# Sequence changes in a minibinder against a protein phosphatase

The target is a protein phosphatase from Actinomycetes.

Target sequence: MLRREFDLVLSLYQREGHGPPPDIEHHFAEMPDGPLTAAQIADVERFAVLAAEAVRAGRLTLVRCHTGLNRSALVGAQALVELGLGVPAAIDRIRQRRSPRALHNRLFVQYLETGLPAARLLAGLDA

Starting binder: MKLTFDKDSEEYNKIREIYKKKKFLILVGYDPDKDGYDVEVISVTDSLTDEEAEFIAEFVRKHL

Here is the predicted structure of the unmutated complex.
């Protein structure tokens, strides 16, 4: 039985020649390492649900962004929340790894602490 | 970055065995300060040891 390297890849950027082989499930949602639009926050919510569902199904999942770990960590933290962690625990778990710079973007931490549905609504008011 | 792994490697098999017991997520990003990729392995169940996480991260990094 053929084993896959990853079962799911979630990309927060797109670059030619980057990404998994075509037989690996792959989703895109481009977003900046900075203030997000309501649509981009909705993409974080969607990707977090996909990642949480994949983990529950035993599917090995990778989340990647271009520069830094802030965007992938935002999705990762929310996926932990979808899997049942409280927001403070999810943030703490990401920050305890070898790269304590994950989630350096204080705005992303605020999105998580506010709750992404609320943050999305607030971002929509600024549009 | 290209994501190509040896599916039959002993290292890959060890990662899948860990995953059966200890769910985790893999986060990847480029670090311009060290001109290389950062890989973080985030335990879902808070049971992943530092040694297991580093093993997985090094495997992923070497295949980027």
């Amino acid at each position: 039985m053929l084993r896959r390297e990853f079962d799911l890849v979630l990309s927060l950027y797109q670059r030619e020649g980057h990404g998994p082989p075509p037989d690996i499930e792959h989703h895109f949602a481009e977003m900046p390492d900075g203030p997000l639009t309501a649509a981009q926050i909705a993409d974080v919510e969607r990707f977090a649900v996909l990642a949480a569902e994949a983990v529950r199904a035993g599917r090995l999942t990778l989340v990647r962004c271009h520069t830094g770990l802030n965007r992938s960590a935002l999705v990762g933290a929310q996926a932990l929340v979808e899997l049942g962690l409280g927001v403070p625990a999810a943030i703490d778990r990401i920050r305890q790894r070898r790269s304590p710079r994950a989630l350096h973007n204080r705005l992303f931490v605020q999105y998580l602490e506010t709750g992404l549905p609320a943050a999305r609504l607030l971002a929509g008011l600024d549009a | 970055m290209k994501l190509t792994f040896d599916k039959d490697s002993e290292e890959y098999n060890k990662i899948r065995e860990i995953y059966k017991k200890k769910k985790f997520l893999i986060l990847v990003g480029y670090d311009p300060d060290k001109d290389g990729y950062d890989v973080e392995v985030i335990s879902v169940t808070d049971s992943l040891t530092d040694e297991e996480a580093e093993f997985i991260a090094e495997f992923v990094r070497k295949h980027l």

All structures and effects on binding reported here are computed, and none is measured in an experiment.

## 1. G29Q, Y30S and V41Y

The starting binder is the first reference. In its first strand, G29 grazes the target's C65–L69 loop and Y30 forms backbone hydrogen bonds with target H66 and G68. Binder V41, in the second strand, lies near target R97. When it comes to G29Q, Y30S and V41Y together, predicted binding gets worse.

Q29 gains hydrogen bonds to target G68 and R98, while S30 pairs with target C65 in place of H66 and G68. Y41 adds nothing. The altered backbone pairing may outweigh the new bonds, though no change is tested alone.

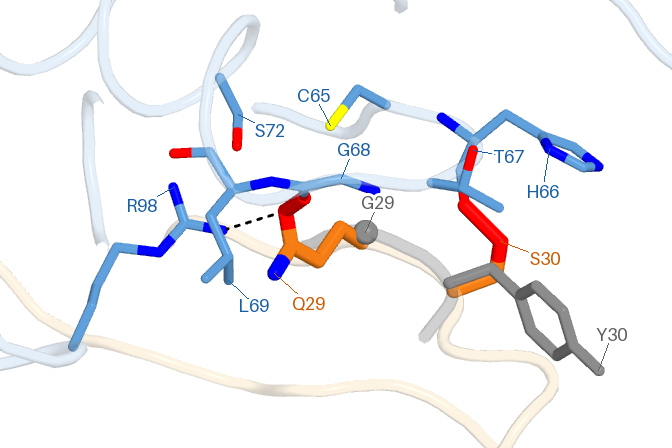
G29Q and Y30S near target C65–L69 and R98, with old side chains in gray, new ones in orange and target residues in blue. Here and below, any dashes link polar atoms that lie close in one sampled model; the text counts only contacts that most of the models share.

## 2. Y19H, D31E and Y37F

Binder Y19, in the first helix, rests on target G58–L60 and hydrogen bonds to the R59 backbone. Binder D31 and Y37 only brush target R101 and H18, respectively. Upon Y19H, D31E and Y37F, the complex is predicted to form about as readily, and the reference stays.

H19 covers the same patch and bonds to target G58, E31 forms a salt bridge with target R101, and F37 makes no lasting contact. The added charge pair brings no evident net benefit.

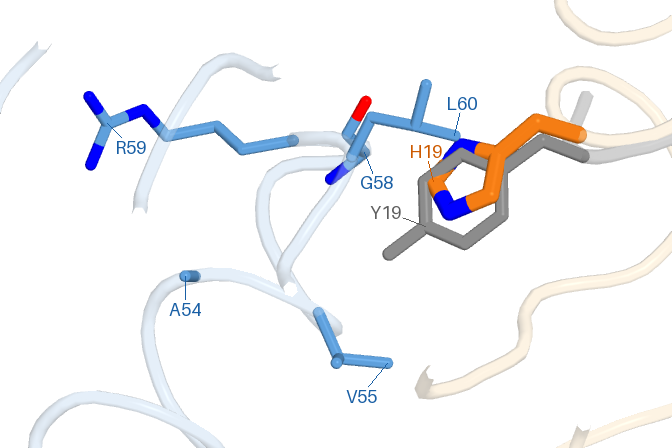
Y19H beside target G58, R59 and L60.

## 3. K7A, I42D and A53L

Binder K7 lies against target L2, R3 and E5, and I42 against target R93, I94 and R97. Binder A53, in the second helix, is marginally in contact with target R97. With K7A, I42D and A53L, the binder is expected to bind less tightly.

A7 loses its contacts, D42 keeps only target I94, and L53 gains none. Lost packing and a carboxylate placed against a hydrophobic residue are both plausible costs.

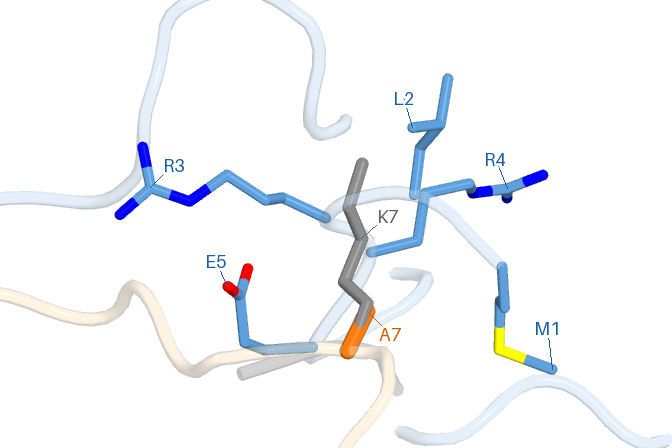
K7A beside target residues M1–E5.

## 4. N13D

Binder N13, in the first helix, has no persistent contact with the target. Once N13D is in the sequence, predicted affinity is essentially unchanged, and the reference is retained.

D13 also stays clear of the target, which probably explains why the added charge matters little.

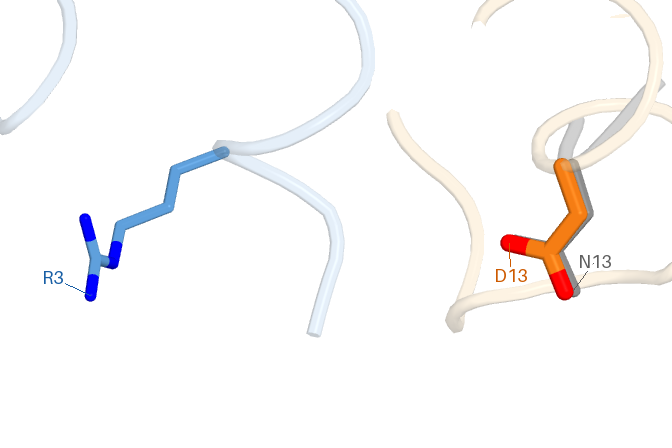
N13D with target R3.

## 5. I42R

Binder I42, in the second strand, sits against target R93, I94 and R97. If the binder takes on I42R, its modelled engagement with the target is preserved, and the change is not adopted.

R42 contacts target I94 and Q96 and hydrogen bonds to the backbone of R93 and I94. Arginine's aliphatic stem and polar tip may together compensate for the lost isoleucine.

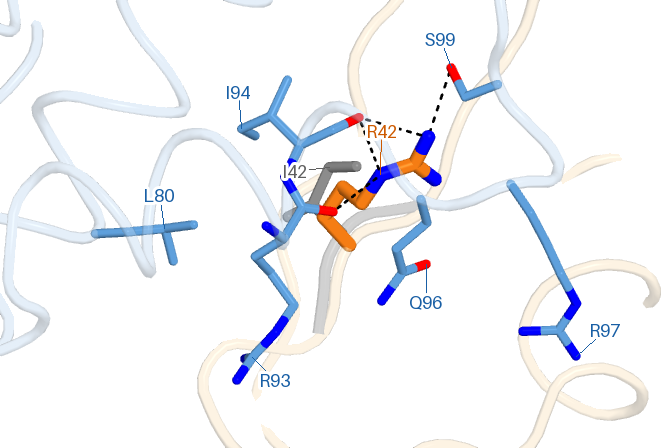
I42R among target R93, I94, Q96 and R97.

## 6. V28A

Binder V28 pairs its backbone with target V63 and C65, and its side chain meets target L62 and R64. Following V28A, the target is predicted to be bound better, and this variant becomes the reference.

A28 gives up the side-chain packing but keeps the pairing and adds a backbone hydrogen bond to target S72. Binder F59 and H63 now reach target E5, and binder V60 reaches target F6, while binder M1 and L3 lose contacts. The smaller side chain probably lets the paired strands settle and brings the second helix closer.

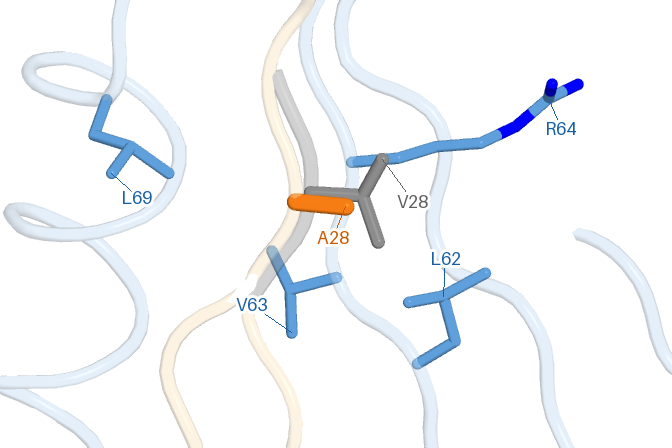
V28A beside target L62, V63 and R64.

## 7. L3F

In the new reference, binder L3, near the N terminus, only skims target R3. When it comes to L3F, predicted binding stays about where it was, so leucine is kept.

F3 finds no stable partner, suggesting that this position is now peripheral.

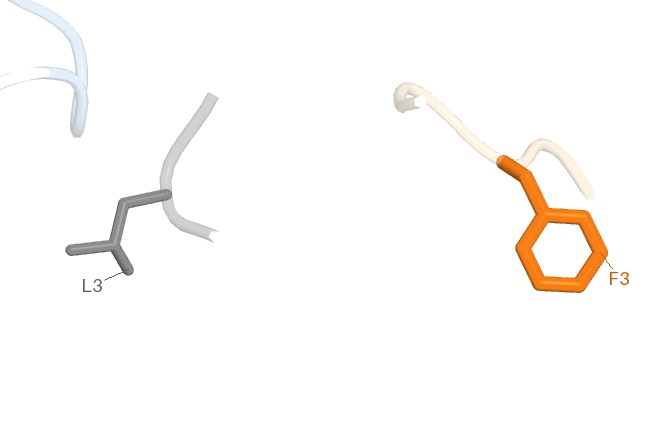
L3F, with the old binder laid onto the new pose and no target residue close enough to draw.

## 8. L3M, F24L and V41D

Binder F24 rests on target L60 at the start of the first strand, whereas L3 and V41 are at the fringes of target R3 and R97. Upon L3M, F24L and V41D, the complex is predicted to form far less readily.

The variant has no reliable modelled placement, so its contacts cannot explain the result. L24 offers less hydrophobic surface, and aspartate suits a β-strand poorly compared with valine, so either could contribute.

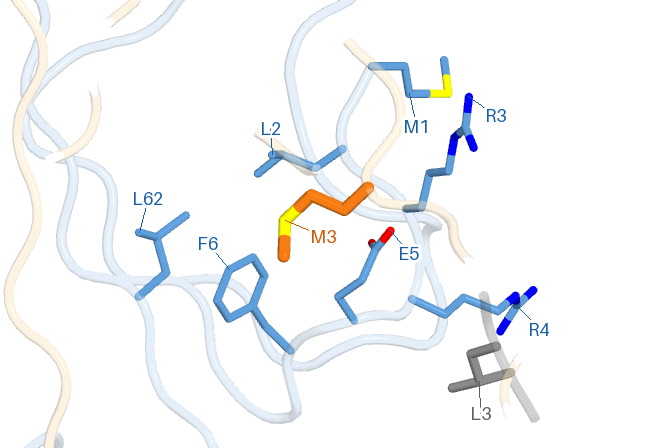
L3M laid onto the reference pose, near target M1–F6 and L62.

## 9. L25Q, G29F and D33A

Binder L25 lies against target V55 and T61, G29 grazes the target's C65–L69 loop, and D33 forms a salt bridge with target R101. With L25Q, G29F and D33A, the binder is expected to bind much less tightly.

The position of the binder becomes too uncertain to assign contacts. A polar amide on a largely nonpolar patch, a large ring beside the loop and a lost charge pair are all possible causes.

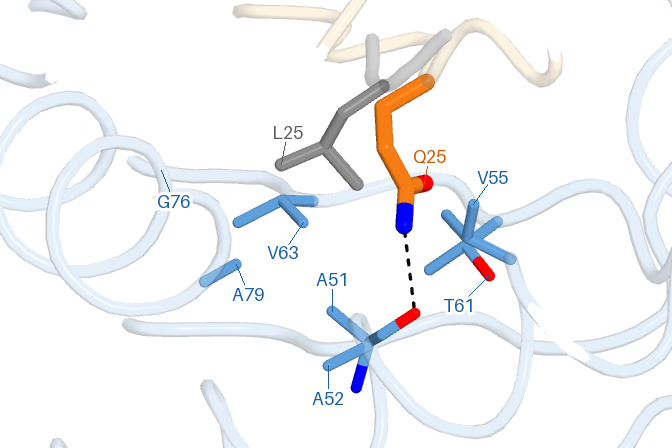
L25Q near target A51, V55, T61, V63 and G76.

## 10. Y19Q

Binder Y19 still covers target G58–L60 and bonds to the R59 backbone. Once Y19Q is in the sequence, computed affinity is about the same, and the reference stands.

Q19 hydrogen bonds to the backbone of target G58 and R59 and still touches L60. The aromatic ring appears dispensable.

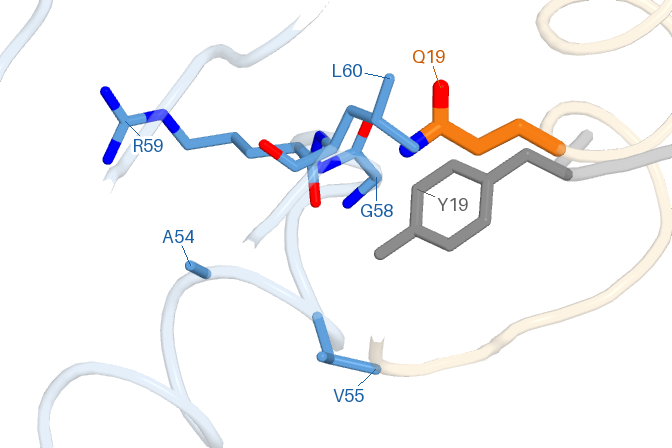
Y19Q beside target V55 and G58–L60.

## 11. F24L, D31Y and D33H

Binder F24 contacts target L60, while binder D31 and D33 both form salt bridges with target R101. If the binder takes on F24L, D31Y and D33H, its engagement is predicted to be impaired.

L24 slips off target L60, Y31 lies on target G68, and H33 makes no steady contact. Both salt bridges disappear, so the cost could be hydrophobic, electrostatic or both. A complex is still modelled, suggesting that F24L alone does not account for variant 8.

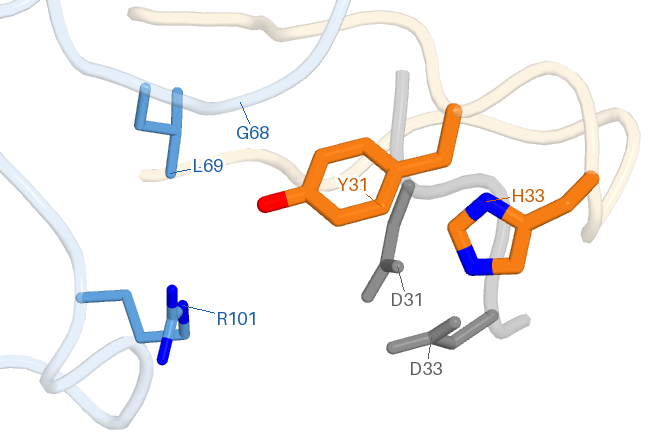
D31Y and D33H near target G68, L69 and R101.

## 12. Y19E

This change again replaces binder Y19, which sits on the target's G58–L60 loop. Following Y19E, the target is predicted to be bound about as well as by the reference, which is kept.

E19 touches only target G58 and loses the hydrogen bond. Even that bond therefore seems to contribute little.

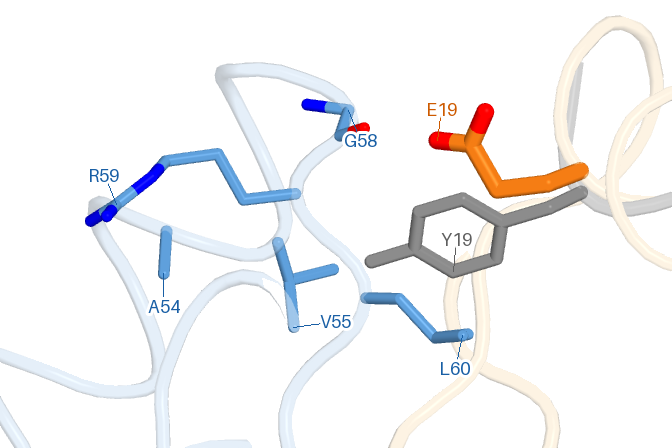
Y19E beside target G58, R59 and L60.

## 13. G29A, D38E and I42V

Binder G29 makes only slight contact with the target's C65–L69 loop, D38 touches target L69, and I42 lies against target L80, R93, I94 and R97. When it comes to G29A, D38E and I42V, predicted binding gets better, and all three enter the reference.

A29 packs against target G68 and L69, E38 adds a hydrogen bond to target S99, and V42 keeps all its neighbors except R97. A methyl group may fill a space too tight for the glutamine and phenylalanine tried at position 29, although none of the three is tested alone.

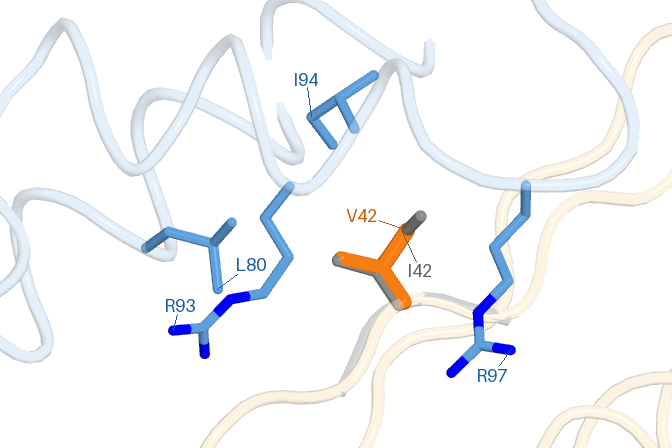
I42V among target L80, R93, I94 and R97.

## 14. Y12W, A28N and E54D

Binder Y12 lies on target E5 and hydrogen bonds to its backbone, A28 pairs with target V63 and C65, and E54 forms a salt bridge with target R98. Upon Y12W, A28N and E54D, the modelled complex forms less readily.

W12 gains target L60 but loses the hydrogen bond, and D54 keeps the salt bridge. N28 retains the pairing and contacts target L62 and R64, as valine did. Renewed crowding there would fit variant 6, but the lost bond may also matter.

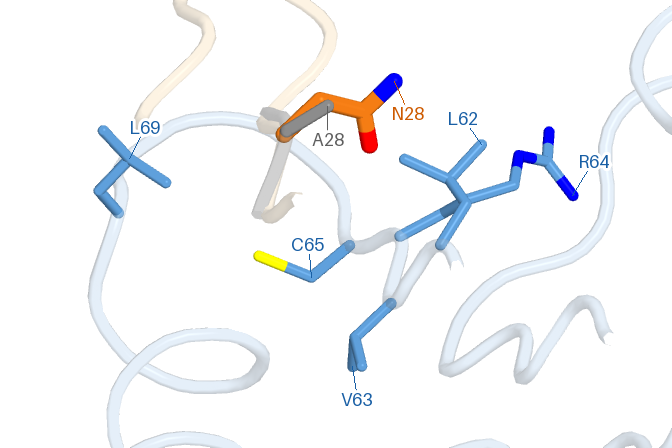
A28N beside target L62–C65.

## 15. Y19N, E40L and S43P

Binder Y19 rests on target G58–L60. In the second strand, binder E40 hydrogen bonds to target R97 and S99, and S43 makes a backbone hydrogen bond to target R93. With Y19N, E40L and S43P, the binder is expected to bind more tightly, and the variant becomes the reference.

L40 trades polar bonds for packing against target I94, Q96 and S99. P43 keeps its bond and also rests against target R93, while N19 bonds to target G58 and touches L60. Given the tolerance of position 19, added nonpolar contact at 40 and 43 is a likely explanation, though the effects are not separated.

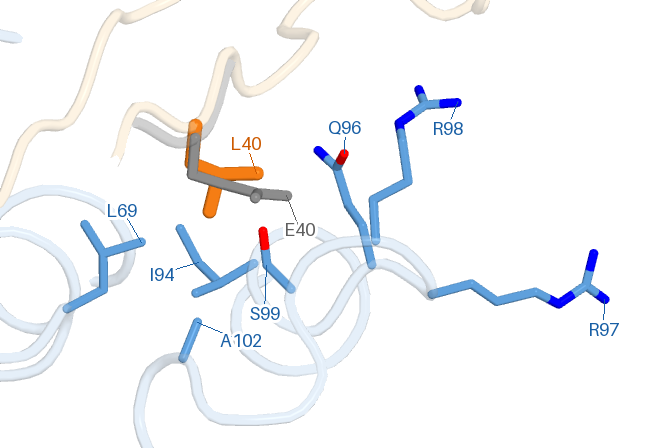
E40L among target I94, Q96–S99 and A102.

## 16. L25I

Binder L25 now contacts target V55, T61 and G76. Once L25I is in the sequence, predicted affinity is largely unchanged, and leucine stays.

I25 keeps only target V55. Hydrophobic character may matter more here than exact shape.

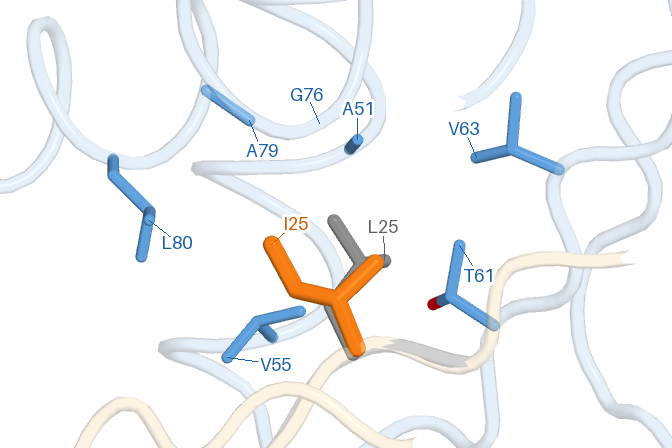
L25I near target V55, T61, V63 and G76.

## 17. L27Y, D35W and L64E

Binder L27 nestles among target V63, S72, A73 and G76. Binder D35 forms a salt bridge with target R15, and the terminal L64 touches target F6. If the binder takes on L27Y, D35W and L64E, its engagement is predicted to be severely impaired.

Y27 loses target S72 and A73 and reaches I94, while W35 and E64 lose their partners. Binder A28 also loses its bond to target S72. Tyrosine may be too large for this site, though the other losses could contribute.

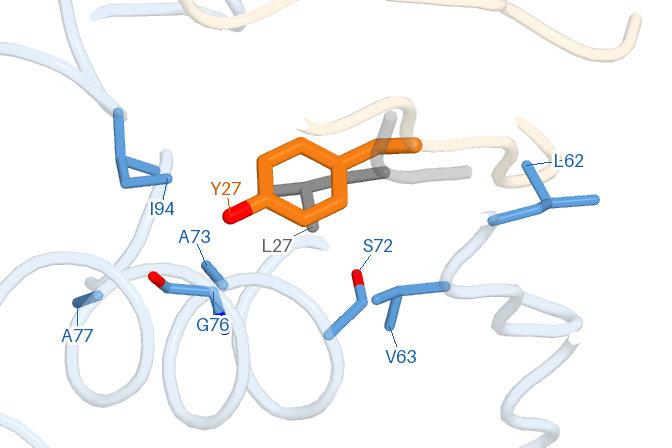
L27Y among target V63, S72, A73, G76 and I94.

## 18. L27Y, Y30L and L40F

Binder L27 occupies the same site, and L40 lies against target I94, Q96 and S99. Binder Y30 contacts target Y13, R15 and H66, hydrogen bonds to R15, and pairs with C65 and T67. Following L27Y, Y30L and L40F, the target is predicted to be bound far worse.

Y27 touches only target S72 and I94, L30 loses its bonds to target R15 and T67, and F40 shifts to target R97 and R98. Neighboring binder L25 and I26 also lose packing. L27Y is shared with variant 17, which points to crowding at this position without proving it.

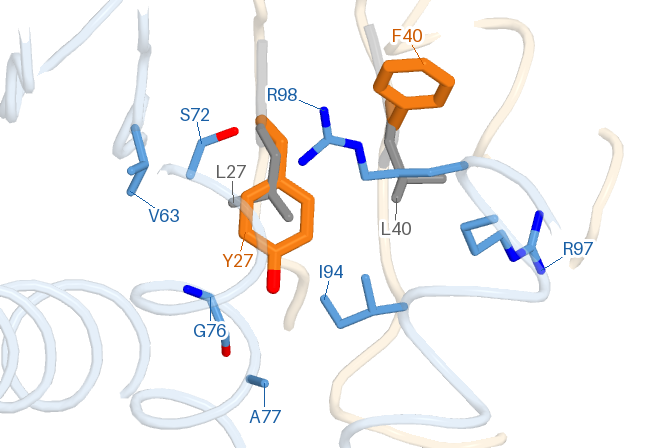
L27Y and L40F near target V63, S72, G76, I94, R97 and R98.

## The best design and what the target favors

Variant 15 is the best design overall, with a confidently modelled interface and far better predicted binding than the start. It carries Y19N, V28A, G29A, D38E, E40L, V42 in place of I42, and S43P.

Final binder: MKLTFDKDSEEYNKIREINKKKKFLILAAYDPDKDGYEVLVVPVTDSLTDEEAEFIAEFVRKHL

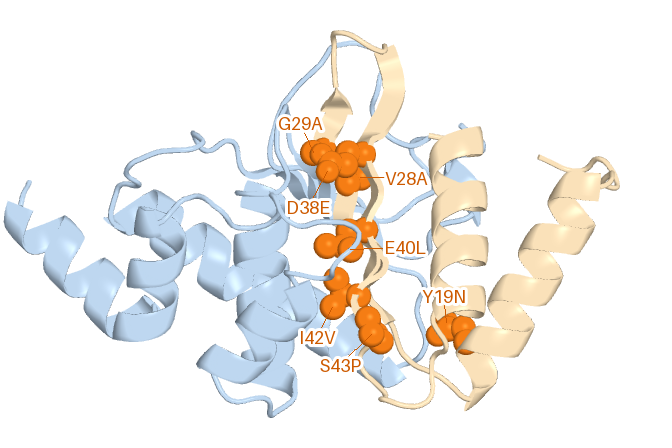
The final complex, with the target in pale blue, the binder in pale orange and side chains that differ from the start as orange spheres.

The predictions favor a binder strand that pairs its backbone with target T61–T67, through binder I26, A28 and Y30. Side chains along it are hydrophobic and closely sized: phenylalanine at 24 against target L60, leucine or isoleucine at 25 against target V55, and leucine at 27 against target V63 and the S72–G76 helix. Alanine is preferred at 28, the only improvement traced to a single change, and also suits 29. Tyrosine at 30 supplies both packing and a hydrogen bond to target R15.

On the second strand, the predictions favor compact nonpolar residues, with binder L40, V42, P43 and V44 covering target L80, L83, R93 and I94, although 42 also accepts arginine. Around this core, binder R16 pairs with target D7, and binder D35, D46 and D50 pair with target arginines. Binder positions 3, 13 and 19 tolerate the single changes tried.

The models argue against larger side chains at binder positions 27–29, loss of the aromatic rings at 24 and 30, glutamine at 25, and aspartate at 41 or 42. These cautions come mostly from combined changes, so each remains an inference.